Mutating a nanobody against an Acetobacteraceae peroxiredoxin

A loop histidine was the landmark of this site on an Acetobacteraceae peroxiredoxin. The starting nanobody met it with framework and CDR2 residues, while CDR3 reached over to a nearby helix. Every structure and every change in binding described here was computed, with nothing measured at the bench.

Target sequence: MRLSEILDGIRDGAADSPGVMAAIKEAVAELRRNGTGLHALSVGEPFPDFMLPCPTGHLVERDELLEKGPLVVTFFRGHWCRICVAALDSMLECLPAMRAEGASLVAVSPETSGNALRPGFKAPPGFRFLSDVDHGLALACGVAFKTPAAYRSLLSRDKLDLGERQGSSSWFLPVPATFVVDREGIVRWSFVDVDFTRRAEPDDVLAALRALPH

Starting nanobody: QVQLVESGGGVVQPGRSLRLSCAASGSISSFLIMGWYRQAPGKQRELVASIRSGTGRANYADSVKGRFTISRDNSKNTMYLQMNSLKPEDTAVYYCYAIRYRAYVTAPGDNGLYWGQGTQVTVSS

The predicted pose of the binder on its target:
């Protein structure tokens, strides 16, 4: 799967809008200056405990998932984010191979409702959307940030109401990030990049799962 | 309810040292992350240093690496920031912060992130 090529295509389409690429570059530069993601969870550290609701309202616990096998946790900004949706689609195409390695996949965002990729979406076995409603898991992973002015300006260009989507006026978002967690709860691989137009390649995640000790 | 209280700020000449303290009202063993942000006038708040429980791994902004050291004293429920070789660009309000393990966060509206009130550090001749 060529996620980077898909994402390049989405970025090229956005570049047809006046000043969008410059606004993205400015938002990313501001995040880097502020140290966003500097204290993100590293390989070898324990992945934080969590108990988060899925779309049906059921609470899903970290240890419940780890009892079944390794866990892939991917943070995304929300279903409004076209880059996020494309990346999740690519991860879901790779999910049967991840499940062959015993893994579950969870996609975590701060959105409180409307957590379906598209109308009629049915989550396949081994996959869950989880709502990080107070940003607690993203904070514990060191990937939460309060959106700075340049970033908020970029979101306004898309007429996005983050408060409506997230049920709060906090203006927090996760840095898009992906963690591979072994059965002992230890991070064995990660991707964290403040450039929110980039994502972990599903093939790299799968390689990390295959490298886990048996 | 977690309270964080900073102390040790002040006015110093370039090249001098300060040590900031952050006293916590509860046991710091319940914190997953502790650290320091700073905010200069007209700037966004920026991460200076942080330390994670478990491994004890510290992370530093490039601008302070080699000059600043973060540490904890669990017996005193206090975190420290030792700031050596201070420069005028270190002038800012310094904020202690902590992120608690999710299991200890019970109050409505509490997301596990706590801030101190801030302490002013001014480096000028």
């Amino acid at each position: 799967m060529r996620l980077s090529e898909i994402l390049d295509g989405i970025r090229d389409g956005a570049a047809d809008s006046p000043g969008v690429m410059a606004a993205i570059k400015e938002a990313v530069a501001e995040l880097r200056r502020n140290g966003t993601g500097l204290h993100a969870l590293s390989v070898g550290e324990p992945f934080p405990d969590f108990m988060l609701p899925c779309p049906t309202g059921h609470l899903v616990e970290r240890d419940e998932l780890l009892e079944k096998g390794p866990l892939v946790v991917t943070f995304f900004r929300g279903h409004w984010c076209r880059i996020c949706v494309a990346a999740l689609d690519s991860m879901l195409e790779c999910l049967p191979a991840m499940r062959a390695e015993g893994a579950s996949l969870v996609a975590v965002s701060p959105e409180t409702s409307g957590n379906a990729l598209r109308p009629g979406f049915k989550a396949p076995p081994g996959f869950r959307f989880l709502s990080d409603v107070d940003h607690g898991l993203a904070l514990a992973c060191g990937v939460a940030f309060k959106t700075p002015a340049a970033y908020r300006s970029l979101l306004s260009r898309d007429k996005l109401d983050l408060g409506e989507r997230q049920g709060s006026s906090s203006w927090f978002l996760p840095v898009p990030a992906t963690f591979v967690v072994d059965r002992e709860g230890i991070v064995r691989w990660s991707f964290v990049d403040v450039d929110f137009t980039r994502r972990a390649e599903p093939d790299d995640v799968l390689a990390a799962l295959r490298a886990l000790p048996h | 309810q977690v309270q964080l209280v900073e102390s040790g700020g002040g006015v110093v000449q370039p090249g001098r040292s300060l040590r900031l303290s952050c006293a916590a009202s509860g046991s710091i063993s319940s914190f997953l992350i502790m650290g320091w942000y700073r905010q200069a006038p007209g700037k966004q708040r920026e991460l200076v240093a942080s330390i994670r429980s478990g491994t004890g791994r510290a992370n530093y902004a490039d601008s302070v690496k080699g000059r600043f050291t973060i540490s904890r004293d669990n017996s005193k429920n206090t975190m420290y920031l030792q700031m050596n070789s201070l420069k005028p660009e270190d002038t800012a309000v310094y904020y202690c912060y902590a992120i608690r393990y999710r299991a200890y966060v019970t109050a409505p509206g509490d997301n596990g992130l706590y801030w101190g009130q801030g302490t002013q550090v001014t480096v000028s001749s």

Numbering runs sequentially along each chain and follows no antibody scheme. The histidine was target H39, against which binder L47 and S50 rested. Binder R52 hydrogen-bonded to the backbone of target H39, A140 and C141 and formed a salt bridge with target E45. Each trial was compared with the working design, meaning the best one up to that point.

1. With I99Y in CDR3, the binder was predicted to fall far short of the working design. The isoleucine had packed against target L139, whereas the tyrosine variant had no reliable pose. A large ring probably did not fit beside this helix.

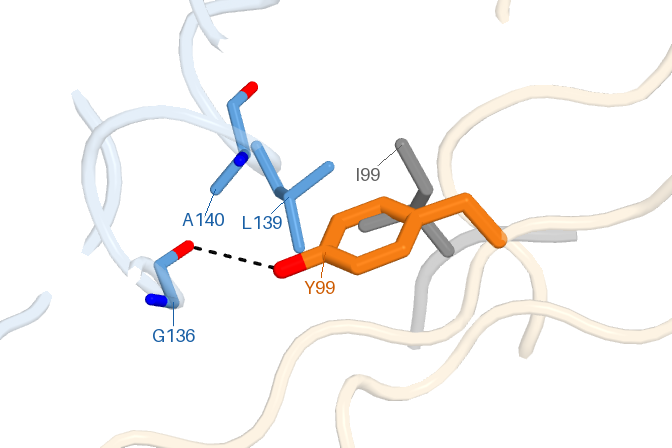
I99Y beside target G136, L139 and A140, with the old side chain gray, the new one orange and target residues blue. Here and below, any dashes link polar atoms that lie close in one sampled model; some don't hold up in repeat predictions, and the text doesn't count them.

2. N59L in CDR2 led to a predicted affinity loss. The asparagine had rested on target L38, and the mutant could not be placed with confidence. Pairing two leucines sounds attractive, but a polar side chain may have suited this spot better.

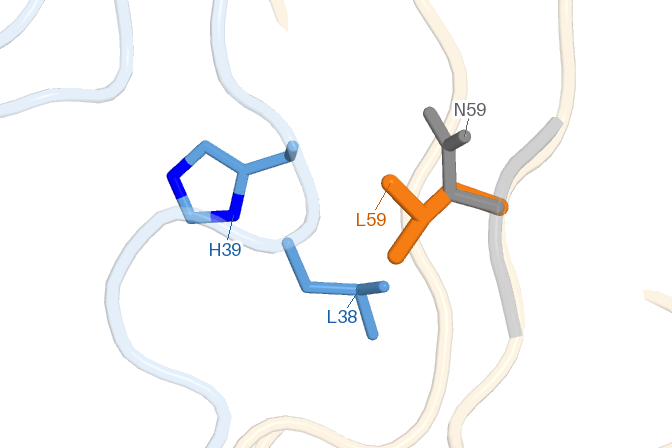
N59L laid onto the earlier pose, with target L38 and H39.

3. For R57H in CDR2, the predicted verdict was a large loss. The arginine had only grazed target S42 and E45, yet without it no convincing pose emerged. Histidine is shorter and mostly uncharged, so lost attraction to E45 is a plausible cause.

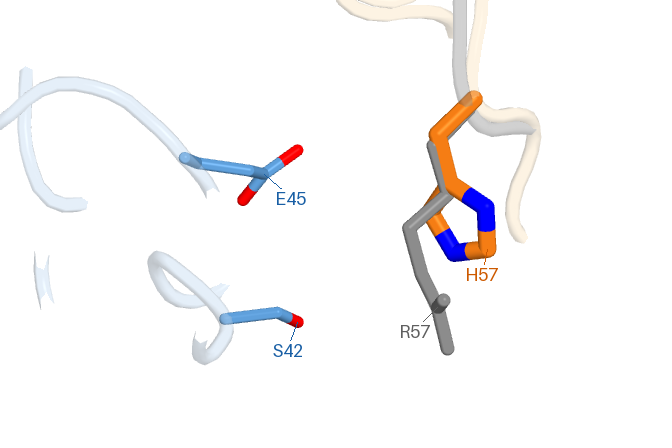
R57H laid onto the earlier pose, with target S42 and E45.

4. With Y104G in CDR3, the binder was predicted to outperform the working design, and the mutation was kept. The tyrosine had made no steady contact, and the glycine just brushed target M51. Binder A103 gained packing on target D49, as did binder L113 on target F172. Meanwhile, binder R52 lost its hydrogen bond to target C141, and binder R102 its salt bridge to target D134. Glycine's flexibility may have let the loop settle more comfortably.

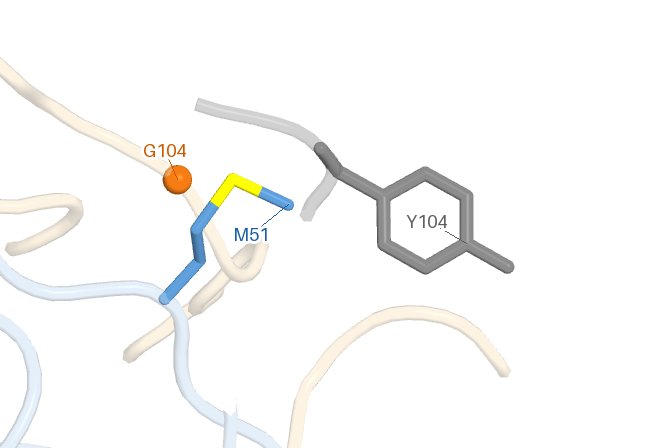
Y104G near target M51, with the old binder laid onto the new pose.

5. L32V in CDR1 brought a predicted affinity gain and was carried forward. The leucine had touched target P48 and A140. Valine kept only A140, while binder Y101 gained packing on target F50, suggesting that the smaller side chain made room for CDR3.

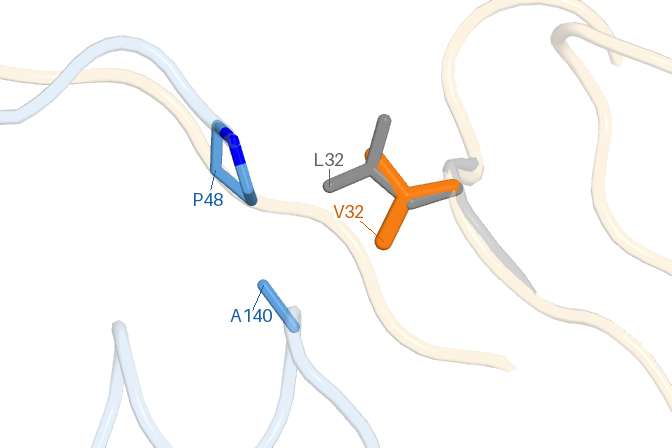
L32V with target P48 and A140.

6. For V32E, the computed verdict was neutral, so valine stayed. Packing on target A140 gave way to glancing contact with P48 and A140. The position apparently did not need a hydrophobic residue, perhaps because a flexible side chain could turn its charge toward solvent.

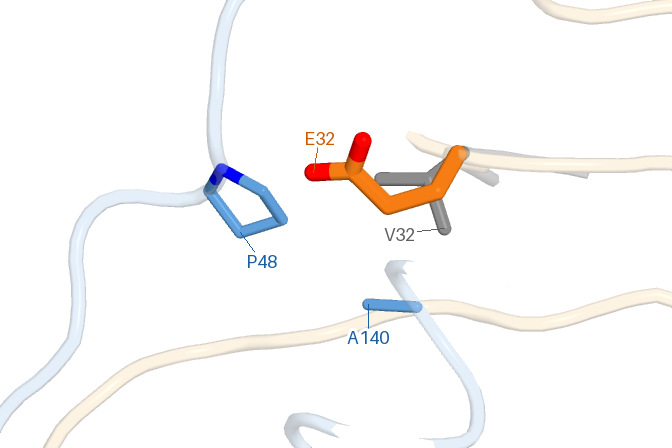
V32E with target P48 and A140.

7. With V32F, the binder was predicted to do far worse than the working design. Valine had sat against target A140, but the phenylalanine variant found no dependable pose. Together with the leucine result, this suggested little room for hydrophobic bulk.

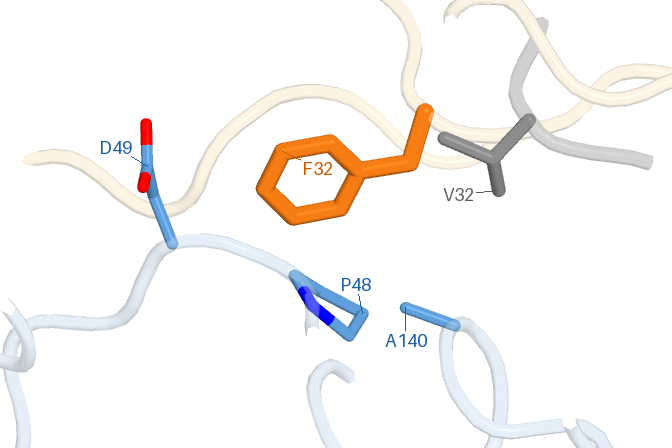
V32F with target P48, D49 and A140.

8. V32S plus Y97F left predicted affinity about level, and neither was kept. Serine only skimmed target A140, where valine had packed, and binder position 97 made no steady contact with either ring. Both mutations looked tolerable, although opposing effects could have cancelled.

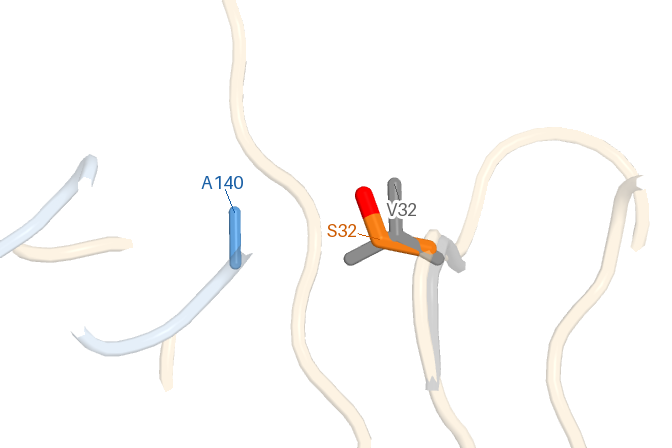
V32S with target A140.

9. For N59R plus G109E, the predicted verdict was a loss. The new arginine retained packing on target L38, added H39 and hydrogen-bonded to S42, while binder position 109 had no steady contact before or after. Binder Y101 and N111 gained hydrogen bonds to the target's D49 backbone and D134, respectively. However, binder R57 lost its bond to S42, and binder E46 and Y101 lost their respective packing on target N34 and F50. The two arginines may have competed for S42, though neither mutation was tested alone.

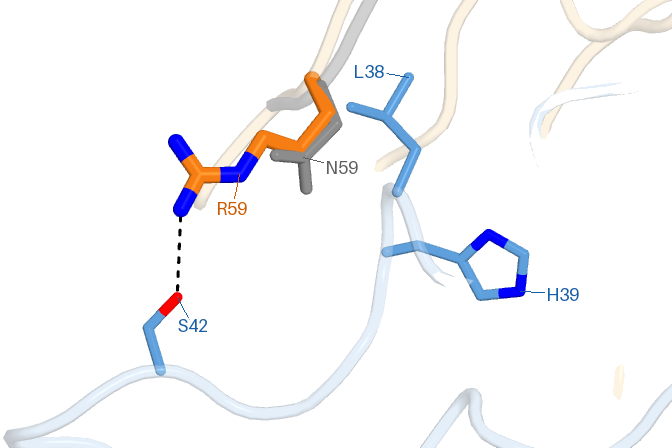
N59R with target L38, H39 and S42.

10. With Y97P, the binder was predicted to trail the working design badly, and its pose was uncertain. The tyrosine had no steady target contact, so the contacts did not explain this. Proline may have distorted the backbone at the base of CDR3.

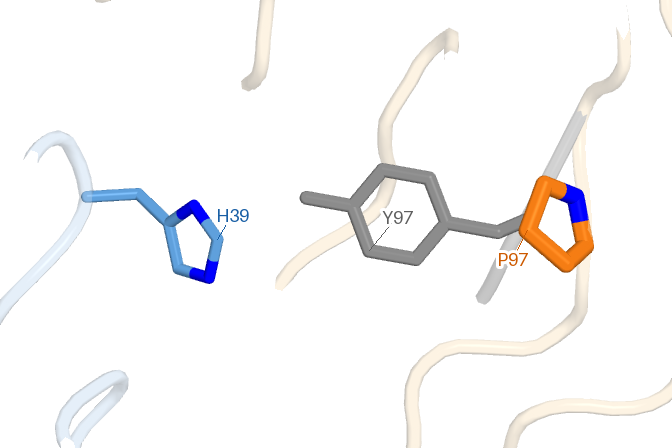
Y97P laid onto the earlier pose, with target H39.

11. R57M produced a large predicted affinity loss. By now, the arginine was hydrogen-bonding to target S42 and the A40 backbone and forming a salt bridge with E45. The mutant could not be docked reliably. Methionine offers length without charge or hydrogen-bond donors, which probably left those partners unsatisfied.

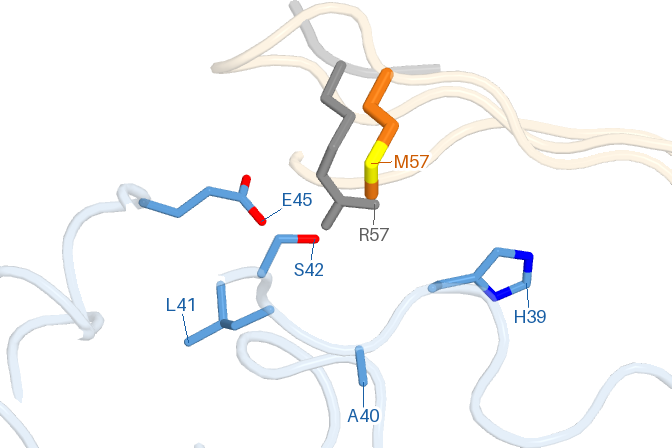
R57M with target A40, S42, E45 and their neighbors.

12. For R57Q plus Y101F, the computed verdict was a large loss, with no trustworthy pose. The arginine had held target A40, S42 and E45, while the tyrosine had lain across target P48, F50, G136, L137 and A140. This trial could not separate the missing charge from the missing hydroxyl.

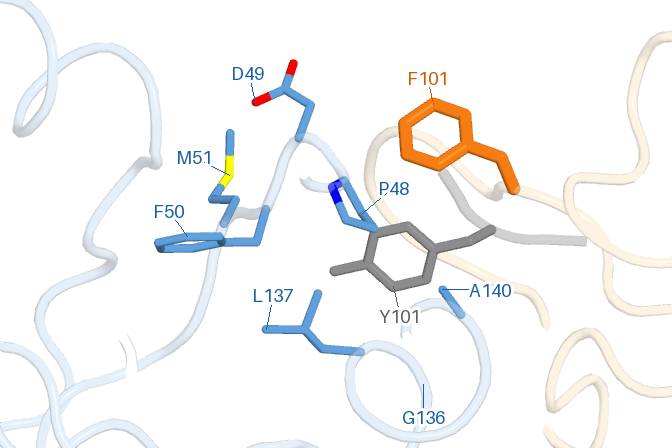
Y101F laid onto the earlier pose, with target residues including P48, F50, G136, L137 and A140.

13. With R57Q alone, the binder was predicted to fall far below the working design. No clear pose replaced the arginine's hold on target A40, S42 and E45. Glutamine can donate hydrogen bonds, so charge and reach were likely what it lacked. This mutation was enough to account for the previous loss, leaving the effect of Y101F unknown.

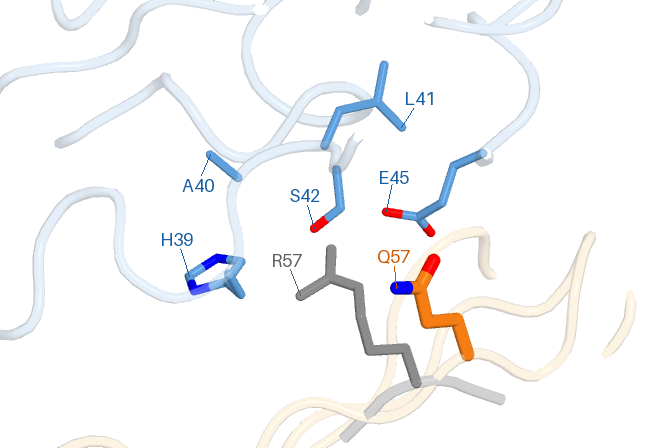
R57Q with target A40, S42, E45 and their neighbors.

14. Y97H caused a large drop in predicted affinity and left the pose unresolved. Again, the tyrosine had no steady target contact to lose. Since phenylalanine had seemed acceptable and proline had not, a large, fairly hydrophobic ring may have supported the nanobody's own structure here.

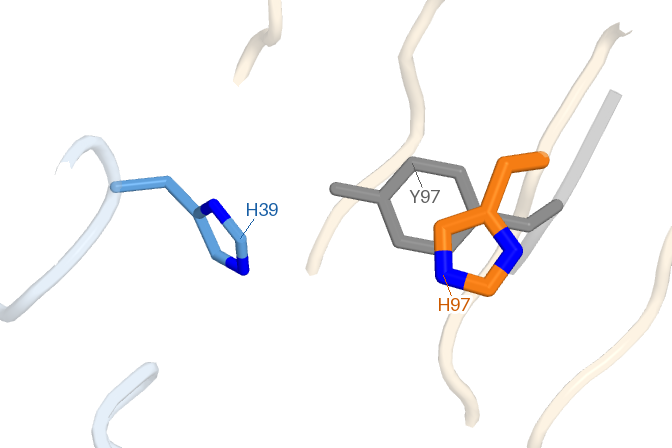
Y97H with target H39.

15. For I99V plus A107I in CDR3, the predicted verdict was a gain, and both were kept. Valine packed on target L139 as isoleucine had, and binder position 107 made no steady contact either way. The contacts did not explain the improvement, and neither mutation could be credited separately.

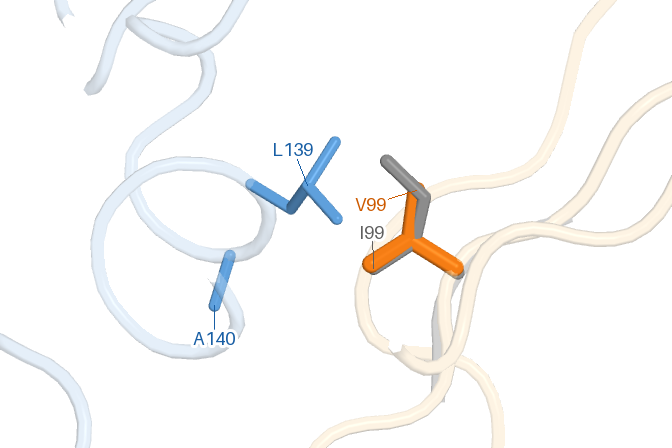
I99V with target L139 and A140.

16. With I33V plus S50L, the binder was predicted to underperform the working design by a wide margin. Both original residues had packed against target H39, and the double mutant had no credible pose. Leucine may have crowded the histidine, or valine may have withdrawn support from it.

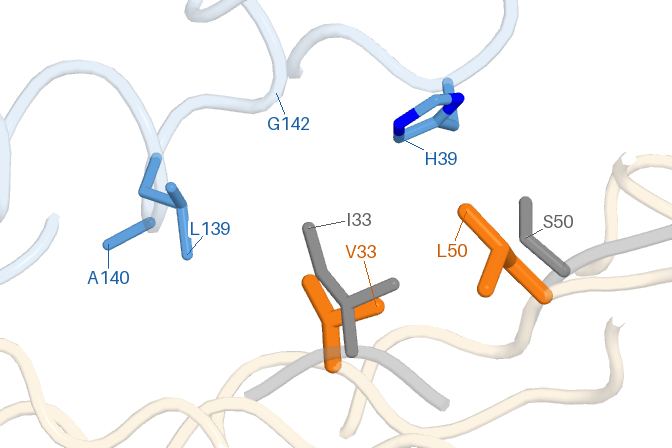
I33V and S50L with target H39, L139, A140 and G142.

The best design overall came from trial 15. It carried L32V, I99V, Y104G and A107I, had a confidently modelled interface, and was predicted to bind far better than the start.

Final nanobody: QVQLVESGGGVVQPGRSLRLSCAASGSISSFVIMGWYRQAPGKQRELVASIRSGTGRANYADSVKGRFTISRDNSKNTMYLQMNSLKPEDTAVYYCYAVRYRAGVTIPGDNGLYWGQGTQVTVSS

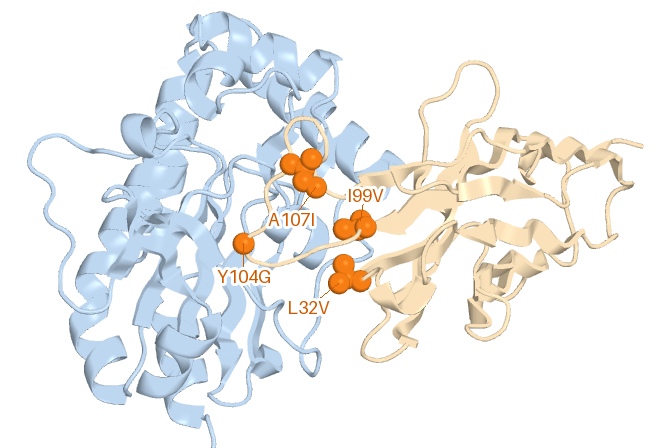
The final complex, with the target pale blue, the binder pale orange and side chains that differ from the start as orange spheres.

So what does this target want? Along its H39 to E45 loop, the predictions favored long, positively charged side chains. Binder R52 and R57 each paired with target E45 and hydrogen-bonded to the loop's backbone, with binder T55 also bonding to E45. Binder I33, L47 and the small S50 surrounded target H39, binder N59 rested on target L38, and framework residues Q44, E46 and L47 engaged target N34.

On the more hydrophobic side, the favored design laid binder Y101 between target F50 and the helix, and gathered binder V99, N111 and L113 around target L139. The predictions also favored a compact residue at binder position 32, glycine at 104, and tyrosine or possibly phenylalanine at 97. They argued against aromatic bulk at 32 or 99, leucine at 59, proline or histidine at 97, the pairs N59R/G109E and I33V/S50L, and every replacement tried for R57.